# Mutations in a minibinder against a DUF6152 family protein

An arginine on one of the target's strands stood out at this binding site, offering both a positive charge and a long side chain to pack against. The target was a DUF6152 family protein, possibly a single domain of it, and the starting design was a 79-residue minibinder. No experimental measurements were used, and all structures and binding effects were computational predictions.

Target sequence: MLRKFLIGSALVAGAIVSLAQPALAHHSFAMFDMKKNIKLKGTVRQFQWTNPHVFIELLVRDPSGKMVNWSIEAGAPNILTRQGWKRSIFTPGEQLEIELHPLRSGAPGGAIVSVRKADGTLING

Starting binder sequence: QQSEEEFLEKMYNMLQEFNKMMQRYKAERKEAEEKGDVEYDEDGYPKDEDGEFDKYERRQYQKMEEEMERLEEEREQQQ

In the starting model, binder helix 1 ran past target Met67, Leu59 and Thr43 to Pro92 and Gly93. Helix 2 met the arginine, target Arg45, through binder Met68 and Glu72. Each design was made from the current lead, initially this starting sequence, and compared with it.

## Helix 1 and the target's strands

The predicted grip of the Q1R variant neither tightened nor loosened. Binder Gln1, at the start of the chain, had only grazed target Lys66, and arginine made no lasting contact. The mutation was not kept.

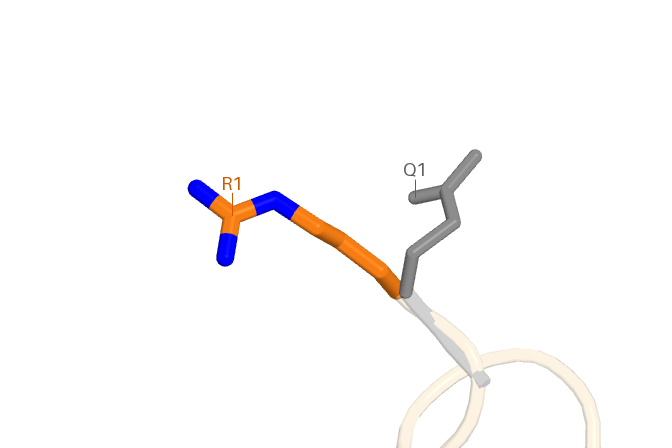
Q1R, with no target residue near enough to draw; close-ups show old side chains in gray, new ones in orange and target residues in blue. Throughout, dashed lines are the polar contacts of just the one model drawn; the text goes by what most predictions agree on, which may be fewer bonds.

The L8I/Y12L variant was predicted to engage the target more strongly than the current lead. Binder Leu8 had packed against target Leu59, Met67, Val68 and Asn69, whereas Ile8 kept only Met67. Leu12 retained the tyrosine's contacts with target Thr43 and Met67. The binder shifted: its Glu5 replaced Glu9 in the salt bridge to target Arg61, its Asn19 hydrogen-bonded to the backbone of target Pro92, and its Met22 reached target Thr91. The aliphatic pair may have seated the helix better, although neither mutation was tested alone. This design became the current lead.

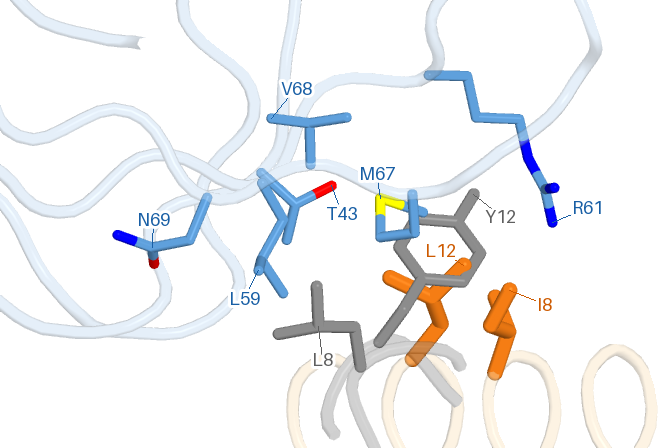
L8I and Y12L with target Thr43, Leu59, Arg61, Met67, Val68 and Asn69.

## Helix 1 and the loop around target Pro92

The F18V/K26N variant was predicted to bind far worse, and it could not be placed reliably on the target. Binder Phe18 had rested on target Thr91 and Pro92, while Lys26 had hydrogen-bonded to Thr91 and the Ser88 backbone. Both replacements were shorter and plausibly failed to reach the loop.

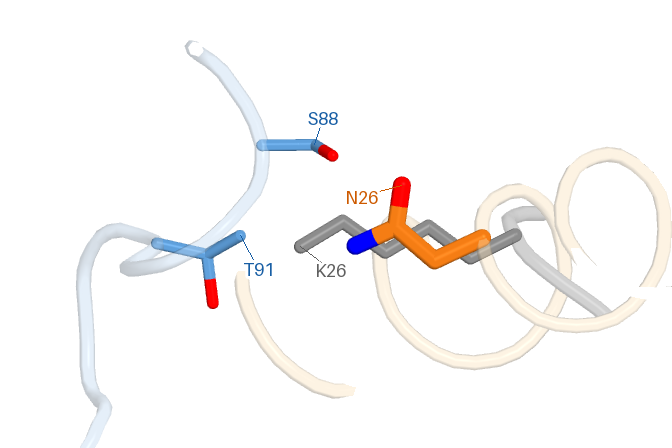
K26N with target Ser88 and Thr91.

Following Q16M, the binder was expected to hold the target about as tightly as the current lead. Glutamine and methionine alike only brushed target Gly93, consistent with a position at the margin of the interface. Binder Gln16 stayed in place.

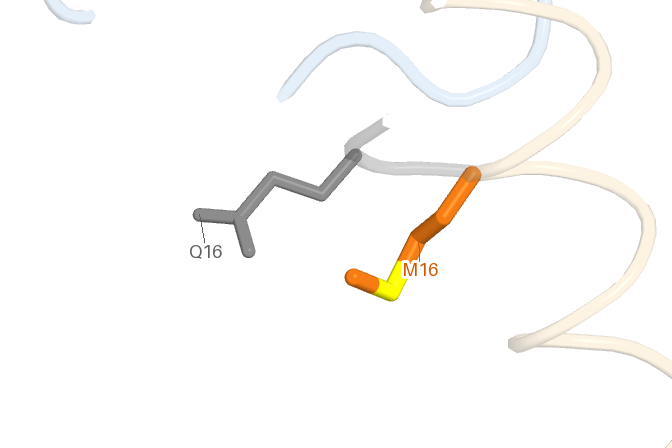
Q16M, with no target residue near enough to draw.

The modelled grip of the N19D/E65P variant loosened sharply, and no dependable bound arrangement emerged. Binder Asn19 had packed on target Gly93 and hydrogen-bonded to the Pro92 backbone, whose carbonyl needs a donor that aspartate lacks. Binder Glu65 had formed a salt bridge with target Arg45, and proline would both remove that charge and strain helix 2. Either mutation could have caused the loss.

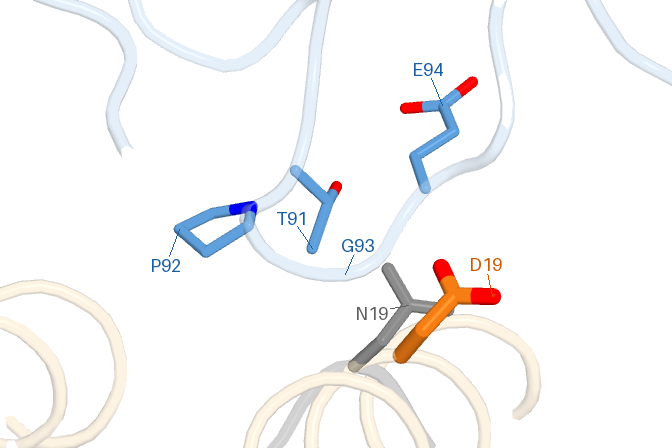
N19D with target Thr91, Pro92, Gly93 and Glu94.

The L15N variant was predicted to engage the target much less strongly than the current lead, and its position on the target was uncertain. Binder Leu15 had lightly touched target Thr43, Val44, Arg45, Leu59, Pro92 and Gly93. Although each contact was slight, leucine probably filled the space among them, where a polar amide would be shielded from water without good partners.

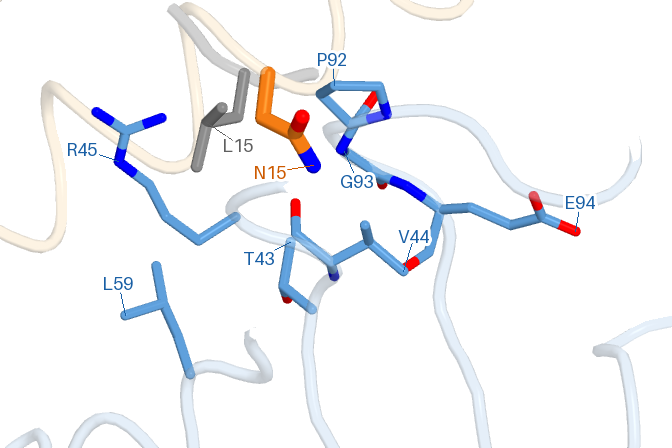
L15N with target Thr43, Val44, Arg45, Leu59, Pro92, Gly93 and Glu94.

The L15Q/Q16N variant was also computed to bind far worse, with no convincing placement. Glutamine offered more reach than asparagine at binder position 15 but was still polar. Because binder Gln16 had scarcely met target Gly93, the loss of Leu15 was the likelier cause, although this design did not separate them.

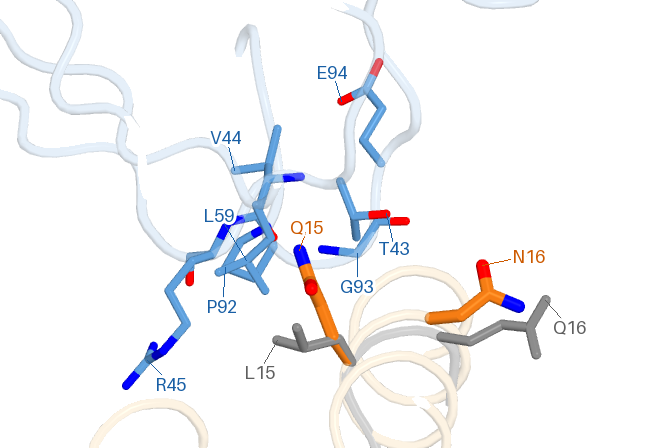
L15Q and Q16N with target Thr43, Val44, Arg45, Leu59, Pro92, Gly93 and Glu94.

## Around target Arg45

Following M68I, the binder was expected to hold the target much less tightly. Isoleucine in helix 2 still packed on target Arg45, as methionine had, but the binder shifted. Binder Glu72 gained a salt bridge to Arg45 and Leu15 packed on target Pro92, while the Glu5 salt bridge to target Arg61 and the Asn19 hydrogen bond to Pro92 were lost. A flexible, unbranched side chain may have been needed to fit against the arginine without displacing helix 1.

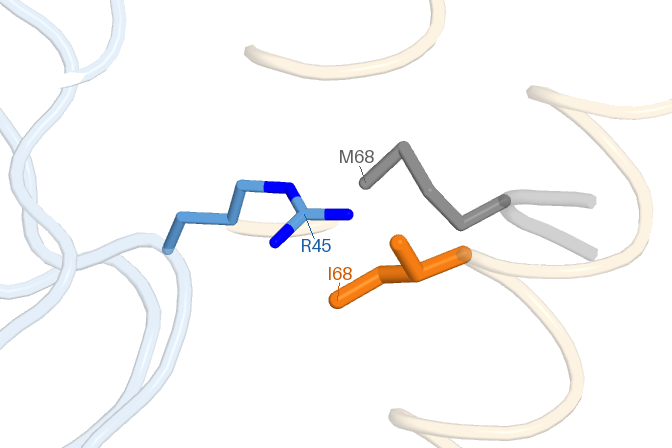
M68I with target Arg45.

The predicted grip of the L12Q/L15N variant loosened greatly, leaving no reliable model of the complex. Amides replaced both binder Leu12, which had packed on target Thr43 and Met67, and Leu15, one helical turn away. L15N alone had already failed in this way, so the effect of L12Q could not be judged.

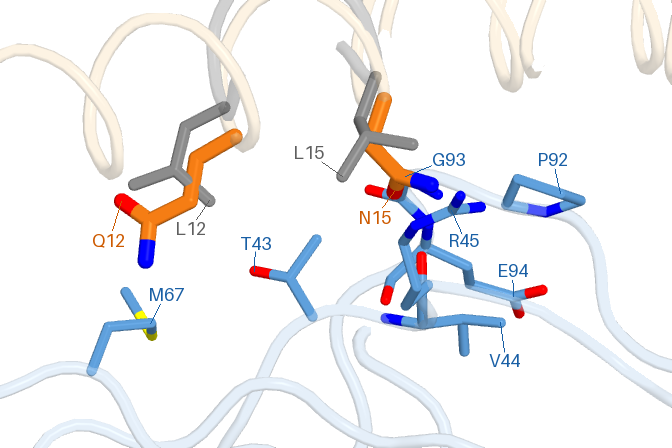
L12Q and L15N with target Thr43, Val44, Arg45, Met67, Pro92, Gly93 and Glu94.

The L15M/M68F variant was predicted to engage the target less strongly than the current lead. Binder Met15 packed on target Arg45 and Leu59, which leucine had only grazed, and Phe68 kept the contact with Arg45. However, binder Glu5 lost its salt bridge to target Arg61. The decline was milder than with amides at position 15, consistent with a nonpolar preference there, but it could not be assigned to either mutation.

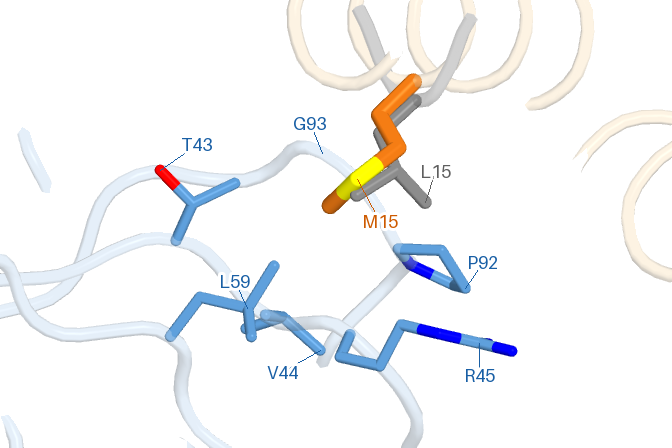
L15M with target Thr43, Val44, Arg45, Leu59, Pro92 and Gly93.

## The rim and the helical face

The E5N/E57R variant was computed to bind far worse. Binder Glu5 had paired with target Arg61, and Glu57 in helix 2 had lain just within reach of target Arg87; neither replacement made a lasting contact. Binder Asp43 and Tyr45 gained contacts at target Arg87 and Ser88, while Lys26 lost its bond to the Ser88 backbone. Removing one acid and reversing the charge of another probably suited this arginine-rich surface poorly.

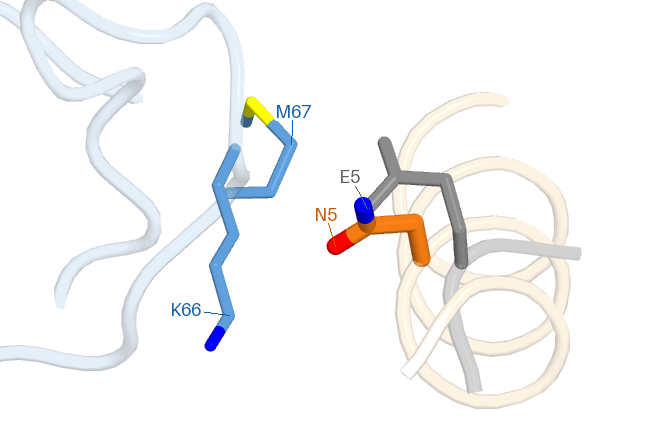
E5N with target Lys66 and Met67.

Following Q16L/K47V, the binder was expected to hold the target more tightly than the current lead. Binder Leu16 gave up glutamine's faint contact with target Gly93, and position 47, in strand 2, had no steady contact before or after. The contacts therefore did not explain the gain. Leucine favors helices and valine favors strands, so the binder's own fold may have benefited. Both mutations were carried forward.

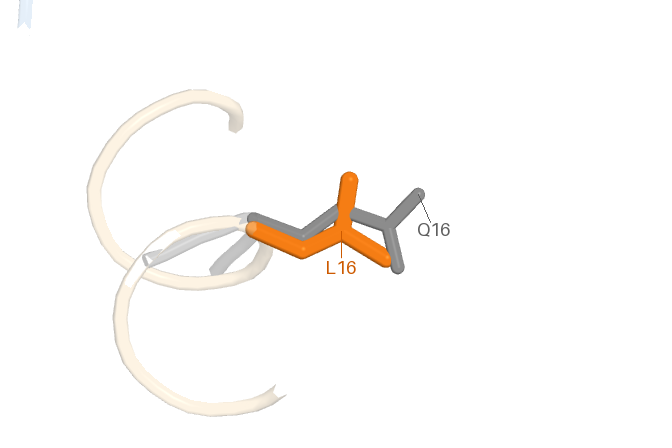
Q16L, with no target residue near enough to draw.

The modelled grip of the F18R variant loosened sharply, and the binder found no well-defined position. Binder Phe18 had covered target Thr91 and Pro92. Aromatic rings pack well against proline, and a flexible, charged arginine was probably a poor substitute. This single mutation showed that position 18 mattered independently of Lys26.

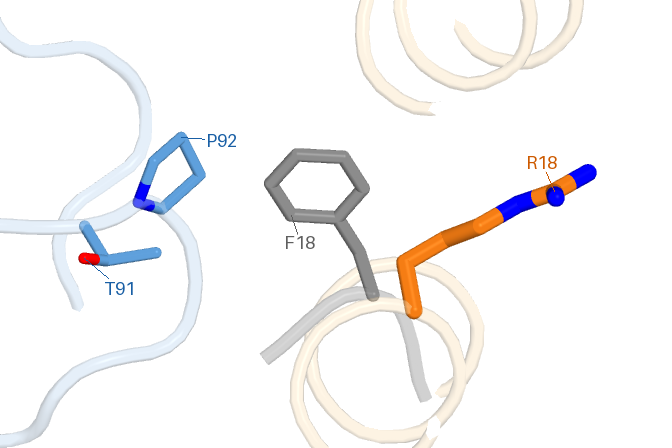
F18R with target Thr91 and Pro92.

The K26G/M68G variant was predicted to engage the target far less strongly than the current lead. Binder Gly26 lost lysine's hydrogen bonds to target Ser88 and Thr91, and Gly68 hardly reached target Arg45. The binder moved, with its Leu15 settling on target Thr43 and its Met11 leaving target Leu59. Besides removing side chains, glycine may have weakened the helices.

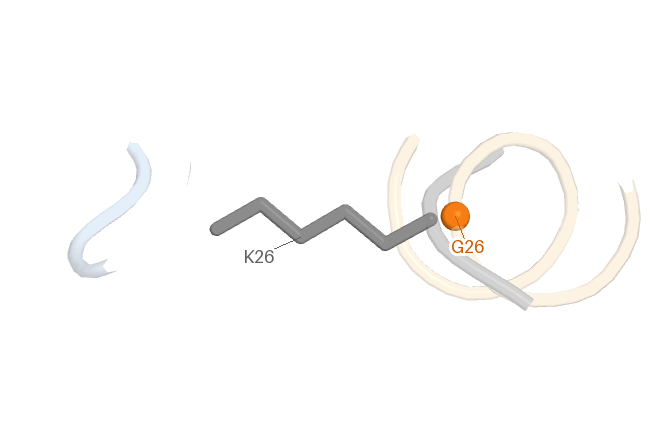
K26G, with no target residue near enough to draw.

The M68E variant was computed to bind far worse. Glutamate replaced methionine's packing on target Arg45 with a salt bridge, but the binder shifted. Binder Glu5, Met11 and Leu12 lost their contacts with target Arg61, Leu59 and Met67, respectively. As with isoleucine, touching Arg45 was not enough, and methionine's shape appeared to support the placement of helix 1.

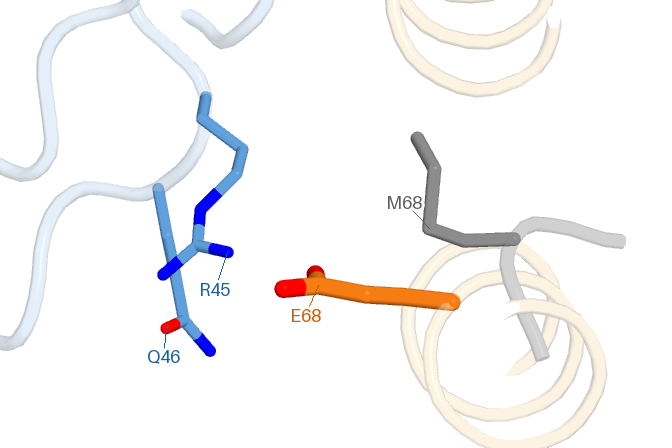
M68E with target Arg45 and Gln46.

## The binder's strands and the target's loops

Following G44D, the binder was expected to hold the target more tightly. Binder Gly44, in strand 2, had made no steady contact. Asp44 packed on target Lys86, hydrogen-bonded through its backbone to Arg87, and bonded to both the backbone and side chain of Ser88. Binder Glu57 also gained a salt bridge to target Arg87. These gains apparently outweighed the loss of binder Tyr45's hydrogen bond to Arg87 and binder Glu65's salt bridge to target Arg45. A short acid suited a basic loop rich in hydrogen-bond donors, and this design became the current lead.

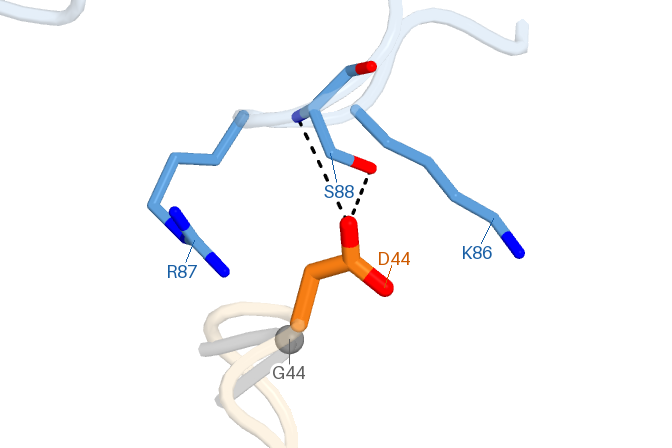
G44D with target Lys86, Arg87 and Ser88.

The predicted grip of the Y45E variant loosened greatly. Binder Tyr45 had packed against target Arg87, whereas glutamate made no lasting contact despite its complementary charge. Neighboring binder Asp44 also lost its packing on target Lys86 and its backbone-mediated bonds to Arg87 and Ser88. The ring probably helped hold the strand against this loop.

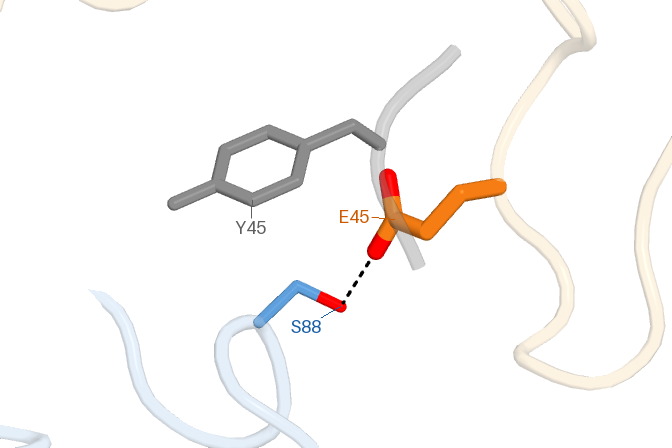
Y45E with target Ser88.

The E5Q/F18Y variant was predicted to engage the target less strongly than the current lead. Binder Gln5 gave up the salt bridge to target Arg61 and only skimmed Gly65 and Lys66. Tyr18 preserved the packing on target Thr91 and Pro92, although binder Tyr61 lost contact with Pro92. Either the missing charge or the added hydroxyl could have been responsible.

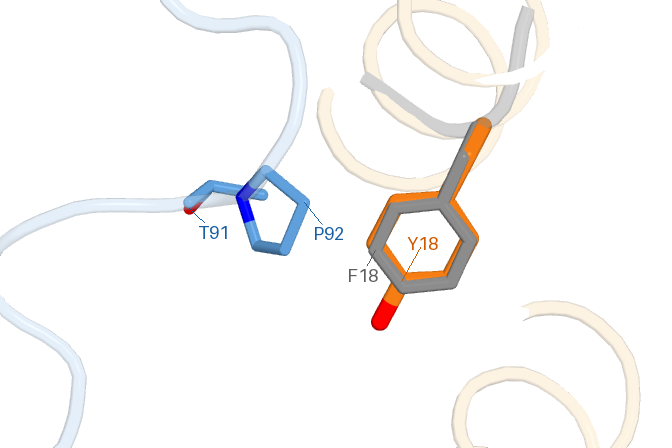
F18Y with target Thr91 and Pro92.

The Y40F/E76K variant was computed to bind worse. Neither binder position, in strand 1 and helix 2 respectively, contacted the target steadily before or after, so any effect was presumably indirect. Binder Glu52 and Phe53 gained contacts along target Lys86 to Ser88, while Asp44 lost its hold on Lys86 and Arg87, and Lys26 lost its bond to target Thr91. The mutations were not kept.

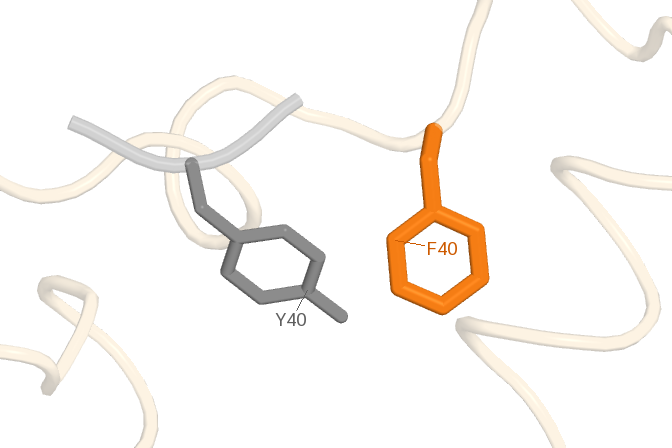
Y40F, with no target residue near enough to draw.

## The complete interface

The best design carried L8I, Y12L, Q16L, G44D and K47V. It was predicted to bind far better than the starting design, and its interface was modelled with confidence.

Final binder sequence: QQSEEEFIEKMLNMLLEFNKMMQRYKAERKEAEEKGDVEYDEDDYPVDEDGEFDKYERRQYQKMEEEMERLEEEREQQQ

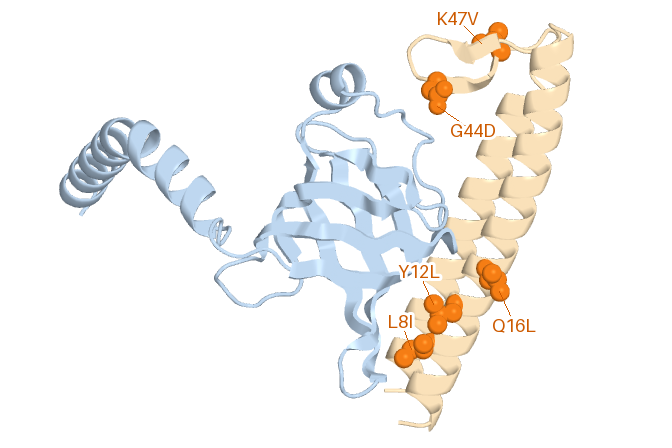
The final complex, with the target in pale blue, the binder in pale orange and side chains that differ from the start as orange spheres.

The predictions favored a nonpolar face on binder helix 1, with Ile8, Met11, Leu12 and Leu15 against target Met67, Leu59, Thr43 and Arg45. At target Thr91 and Pro92, they favored an aromatic ring at binder position 18, accompanied by Met22, Tyr61 and Met64, with Asn19 and Lys26 as hydrogen-bond donors. Target Arg45 was best served by binder Met68, with Glu72 supplying the salt bridge. The basic loop from target Lys86 to Ser88 suited binder Asp44 beside the ring of Tyr45, and binder Glu5 and Glu57 paired with target Arg61 and Arg87.

The predictions disfavored polar residues at binder position 15, arginine at 18 and every tested replacement of Met68. Designs that removed the charge of Glu5 or shortened Lys26 also fared worse, although always alongside another mutation. Acids were favored where they added contacts to the target's basic surface, but not in place of Met68 or Tyr45, which already packed against its arginines.